A minibinder against a stage 0 sporulation protein A homolog

The starting design is an 89-residue minibinder that lays its third and fourth helices against a largely helical face of its target, the stage 0 sporulation protein A homolog from Cellulosilyticum. Nothing here is measured: every structure and outcome is predicted.

Target sequence: MIRILLYDEEIEERRQLCKQILKYYEAYKLVVQISEFEDYVSVLDALKKENFELVVIAQDGTFSLEVVDRVRHMKPDIKLLWCSDLDFAIRSYDVQAKYFLKKPISEETLAQALKKCELTS

Starting design: GVKMDREKALLLLEALRKNGNKEVIKVFKDLVGENASIEEAEDFLIEFKKFAEEDEELGATKKEIRRIGRVIMDYVFKNKENYKEFLKQ

From binder helix 3, I38 rests on target R70, L45 and K49 on target V41, and I46 on target V41, D45 and K48. Binder E42 hydrogen-bonds to target Y40, touches L44 and pairs with target R70, while binder D43 pairs with target K48. From helix 4, R66 meets target E38 and D39, and binder R70, M73 and F77 gather around target F63, the latter two also reaching Y40. Each mutant is made from the best design so far, called the incumbent, and compared with it.

The first mutation is I to F at position 46, where isoleucine lies against target V41, D45 and K48. The resulting binder is predicted to be looser than the incumbent. No reliable pose emerges, so it is only an inference that the ring is too bulky here. Isoleucine stays.

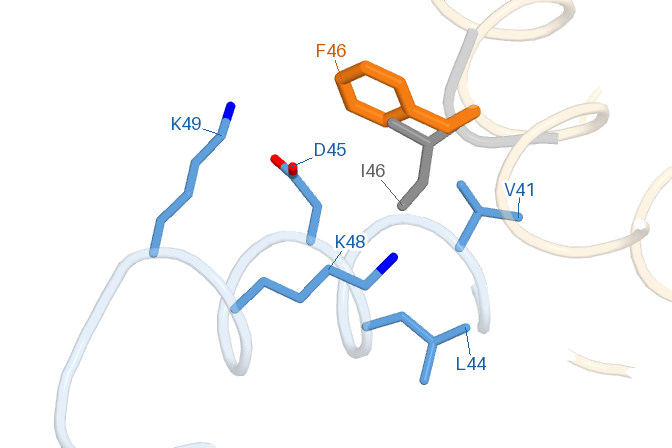
I to F at position 46, with the old side chain gray, the new one orange, and target V41, L44, D45, K48 and K49 blue. Each close-up shows one of several predicted models, with close polar atoms joined by dashes; the description keeps to bonds found in a majority of the models.

R to I at position 66 replaces an arginine that forms a salt bridge with target E38 and touches D39. By prediction, this renders the binder far more potent, and the mutant becomes the incumbent. I66 lies against both E38 and D39, and binder D74 gains contact with target F63. An exposed salt bridge often earns little in water, and a compact side chain may cover this spot at less cost than a flexible arginine.

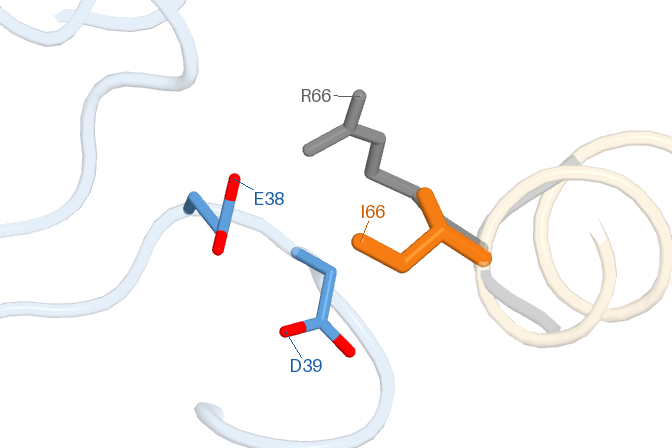
R to I at position 66, beside target E38 and D39.

One mutant combines I to V at position 46, D to F at position 74 and Y to F at position 83. In the incumbent, I46 contacts target L44, D45 and K48, D74 contacts target F63, and Y83 grazes target D69. Under these mutations, computed affinity goes down sharply. V46 only brushes target V41 and L44, F74 remains on F63, and F83 has no lasting contact. Thinner packing at position 46 is a plausible cause, though the three effects cannot be separated.

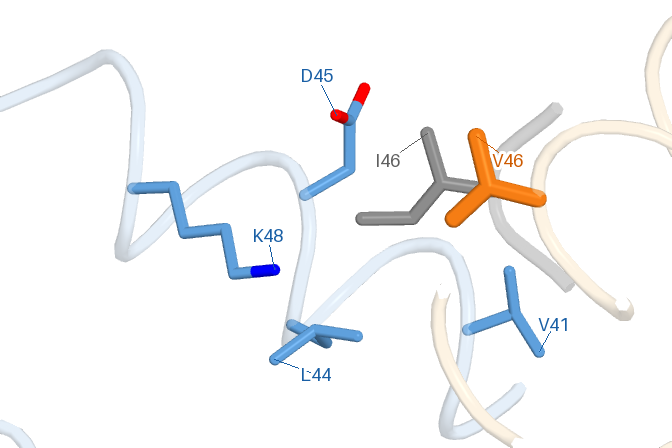
I to V at position 46, with target V41, L44, D45 and K48.

K to E at position 49 reverses the charge of a binder lysine that leans on target V41. The result is modelled as a much looser binder and is set aside. Its placement is uncertain, but the glutamate may be repelled by the target's nearby D39 and D45.

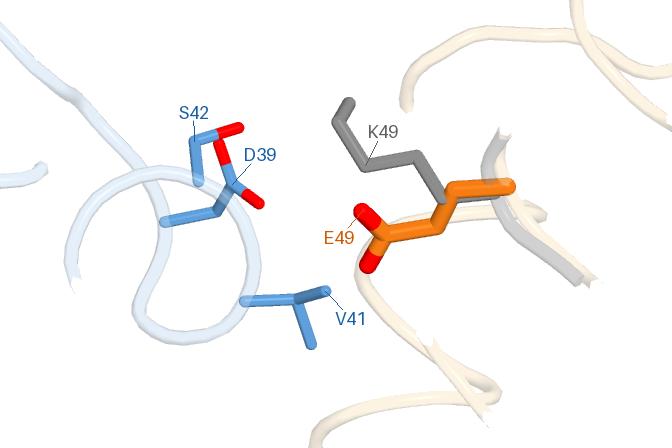
K to E at position 49, laid onto the earlier design's pose, with target D39, V41 and S42.

R to E at position 70 alters a binder arginine that, in the incumbent, pairs with target E9 and lies on F63. The mutation is expected to make the binder far less potent. E70 sits close to target E9, so attraction probably turns into repulsion. Binder D74 also leaves target F63, although binder Q89 gains a hydrogen bond to target H73. Arginine is retained.

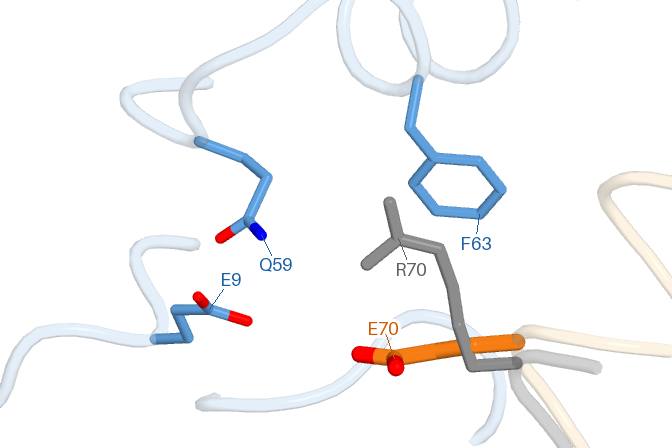
R to E at position 70, near target E9, Q59 and F63.

G to D at position 20, K to M at position 49 and L to N at position 87 come together. Binder G20 has no stable partner, K49 rests on target V41, and L87 on target D69. Predicted affinity goes up, and all three are carried forward. Neither loop residue, D20 or N87, holds a target contact, but M49 spreads over target V41, S42 and D45, and binder K50 gains a salt bridge to D45. Methionine's flexible, nonpolar chain seems suited to this surface, though no mutant isolates its contribution.

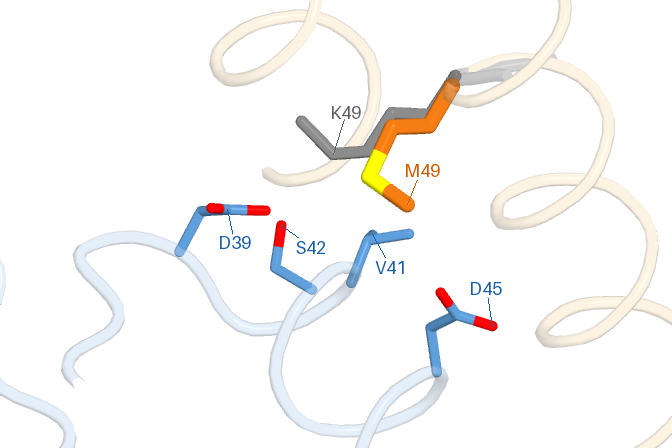
K to M at position 49, with target D39, V41, S42 and D45.

It is I to T at position 46 that is evaluated next, at the residue covering target L44, D45 and K48. The mutant is predicted to bind much more loosely than the incumbent. T46 merely skims target V41 and D45, binder M49 loses target S42 and D45, and binder K50 loses its salt bridge. Threonine branches like isoleucine but is smaller and polar, which suggests that nonpolar bulk here also supports the neighbouring contacts.

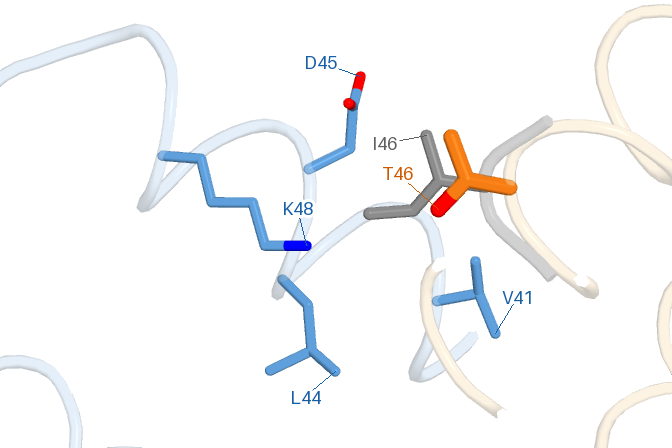
I to T at position 46, facing target V41, L44, D45 and K48.

K to E at position 78 changes a helix 4 residue with no persistent target contact. The calculation makes this binder less potent, so lysine stays. E78 finds no partner either, and the contacts do not explain the result. Longer-range repulsion from the target's acidic residues is one possibility.

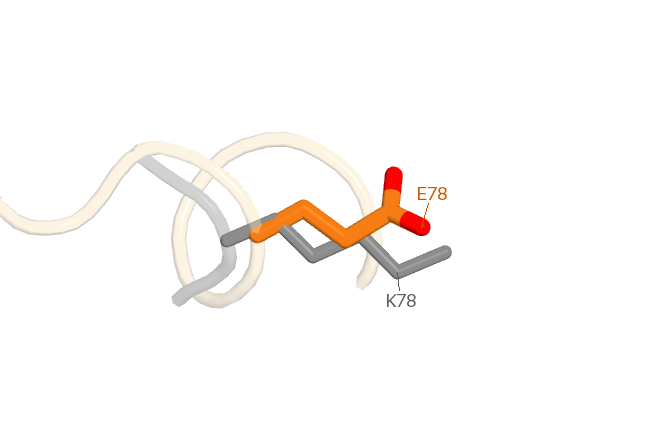
K to E at position 78, with no target residue near enough to draw.

Another mutant joins G to V at position 69, R to Y at position 70 and Q to S at position 89. Binder G69 grazes target V41, binder R70 engages target E9 and F63, and Q89 has no regular partner. Under this combination, modelled affinity falls steeply. V69 settles on V41, Y70 keeps F63 but lacks the bridge to E9, and S89 stays free. Helix 3 gains contacts with target D39, Y40 and V41, while I38 leaves target R70 and I46 leaves target L44 and K48. The lost charge pair, a shift forced by valine, or both could be responsible.

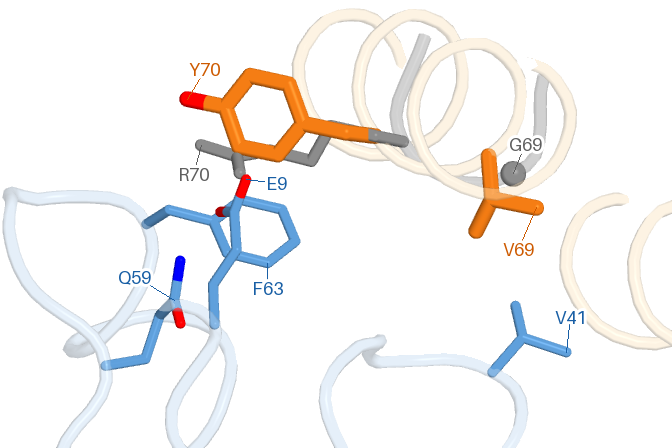
R to Y at position 70 and G to V at position 69, with target E9, V41, Q59 and F63.

R to D at position 70 replaces the same binder arginine, the partner of target E9 and F63, on its own. The resulting binder is computed to be looser than the incumbent. D70 makes only glancing contact with target D39 and Y40. Losing both of arginine's partners is the likely cost, and the shorter acid may fare less badly than glutamate because it avoids a close approach to E9.

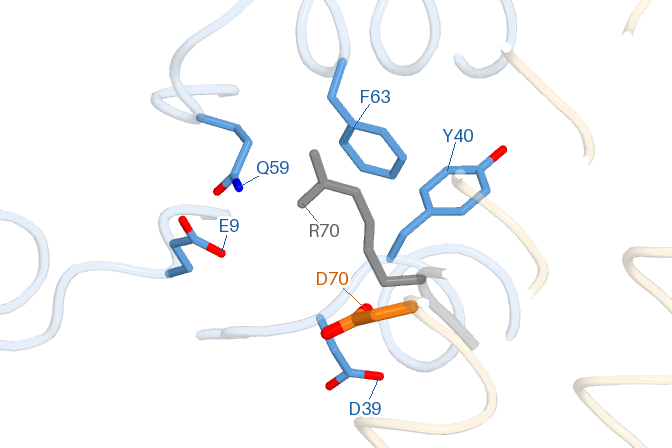
R to D at position 70, among target E9, D39, Y40, Q59 and F63.

F to Y at position 77 adds a hydroxyl to a ring seated against target Y40, F63 and E66. This is predicted to render the binder far less potent. Y77 hydrogen-bonds to Y40 and touches target E66 and R70, but leaves F63. Binder E42 loses its own hydrogen bond to Y40, I38 loses target R70, and M49 loses target D45. The hydroxyl may compete for Y40 and displace the ring, so that one new bond disturbs several existing contacts.

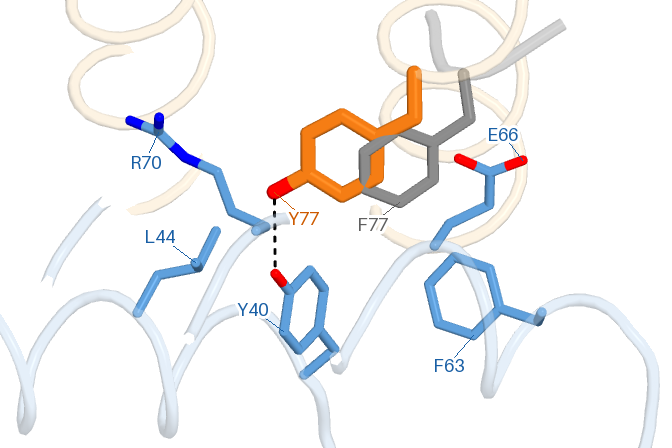
F to Y at position 77, with target Y40, L44, F63, E66 and R70.

K to H at position 50 exchanges the lysine that pairs with target D45. Under this mutation, predicted affinity rises, and the mutant takes over as incumbent. H50 lies against D45 and hydrogen-bonds to both it and target K49. Histidine can donate and accept hydrogen bonds, which probably suits adjacent acidic and basic residues better than lysine's positive charge.

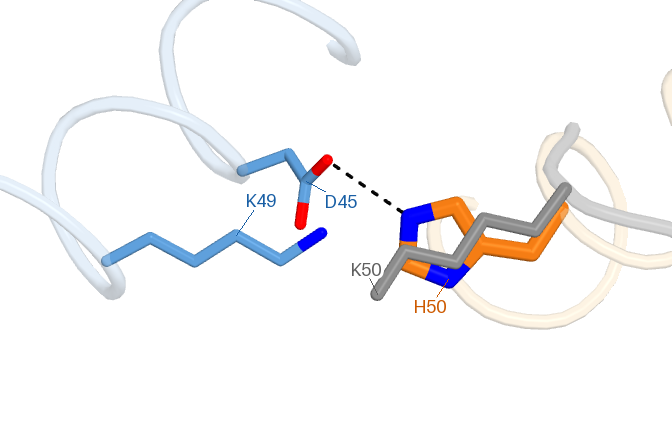
K to H at position 50, beside target D45 and K49.

I to M at position 38, R to K at position 70 and F to V at position 77 are evaluated together. Binder I38 touches target R70, binder R70 holds target E9 and F63, and F77 now contacts target Y40, F63, E66 and R70. The result is expected to be a much looser binder. M38 only brushes target Y40 and E66, K70 keeps the salt bridge but loses F63, and V77 reaches just F63 and E66. Binder E42 gains packing against target R70, but binder E81 nears the like-charged target E66. Reduced cover of the aromatic patch is a likely cause, though no single mutation can be blamed.

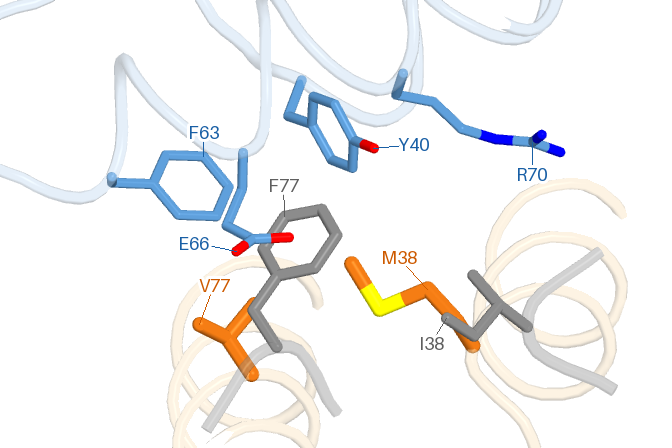
F to V at position 77 and I to M at position 38, with target Y40, F63, E66 and R70.

F to E at position 77 puts an acid in place of the ring lying among target Y40, F63, E66 and R70. In the model, this leaves the binder far less potent, and phenylalanine stays. No dependable pose is found. Presumably a carboxylate cannot replace the aromatic packing and is unwelcome beside E66.

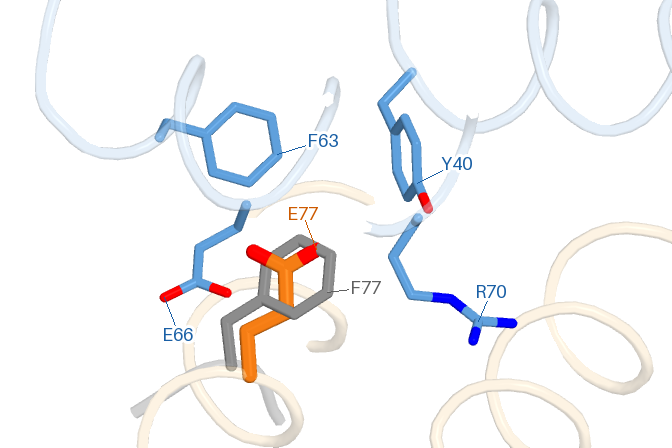
F to E at position 77, laid onto the earlier design's pose, with target Y40, F63, E66 and R70.

E to A at position 39 trims a residue in faint contact with target K48 and R70. Computed affinity holds about steady, and the incumbent is kept. A39 still grazes target R70, which gains a salt bridge from binder E85. Either E39 contributes little or the new pair makes up for it.

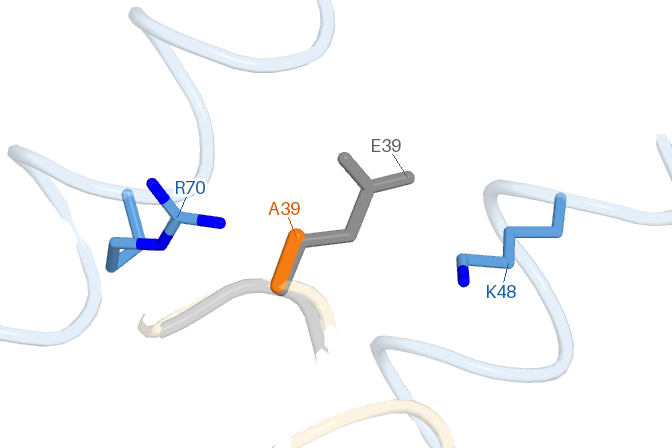
E to A at position 39, near target K48 and R70.

Q to D at position 89 changes the binder's terminal residue, which has no settled target contact. The mutant is predicted to bind about as tightly as the incumbent and is not adopted. D89 is likewise unengaged, which probably explains the indifference.

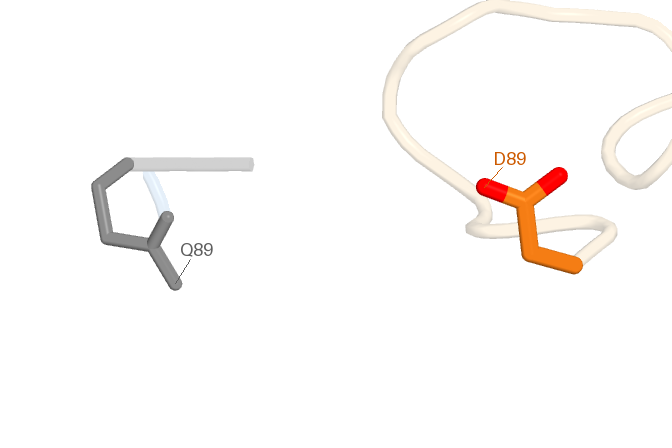
Q to D at position 89, with the old binder laid onto the new pose and no target residue close enough to draw.

H to G at position 50 removes the side chain linking target D45 and K49. The prediction is a far less potent binder, so histidine remains. G50 keeps no hold on the target, although binder E39 gains a salt bridge to target R70. The lost hydrogen bonds and packing probably matter, and glycine may also weaken helix 3.

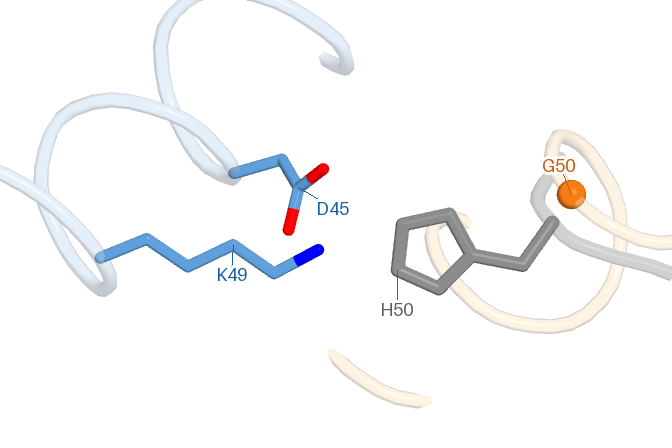
H to G at position 50, with target D45 and K49.

The best design overall is the incumbent established by K to H at position 50. It also carries G to D at position 20, K to M at position 49, R to I at position 66 and L to N at position 87. It is predicted to bind far better than the start, and its confidently modelled interface includes salt bridges from binder K62 to target E38 and from binder K80 to target E66.

Final design: GVKMDREKALLLLEALRKNDNKEVIKVFKDLVGENASIEEAEDFLIEFMHFAEEDEELGATKKEIIRIGRVIMDYVFKNKENYKEFNKQ

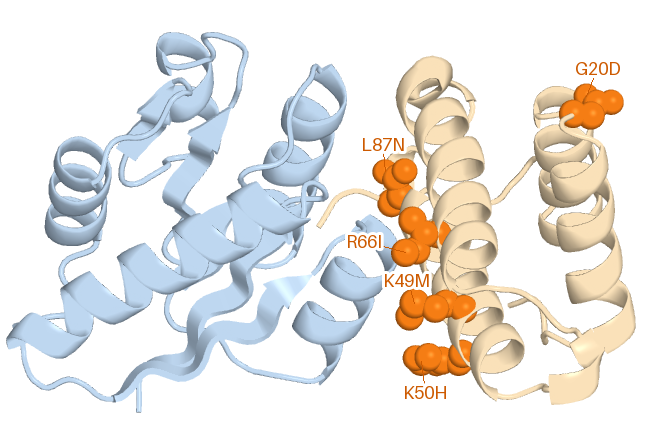
The final complex, with the target pale blue, the binder pale orange and the side chains that differ from the start as orange spheres.

Against this target, the predictions favor closely fitted nonpolar side chains bordered by matched polar ones. On binder helix 3, that means isoleucine at 46 over target L44, D45 and K48, and histidine at 50 linking target D45 and K49. Methionine at 49 appears suitable, though it is tested only alongside other mutations. Binder E42, D43, L45 and M73 feature in both the starting and final interfaces but are never varied. On helix 4, the predictions prefer isoleucine to arginine at 66, arginine at 70 to engage both target E9 and F63, and phenylalanine at 77 against target Y40 and F63. They disfavor acids at binder positions 49, 70, 77 and 78, a ring or a smaller polar residue at 46, a ring hydroxyl at 77, and glycine at 50. Positions 39 and 89 tolerate the mutations tried.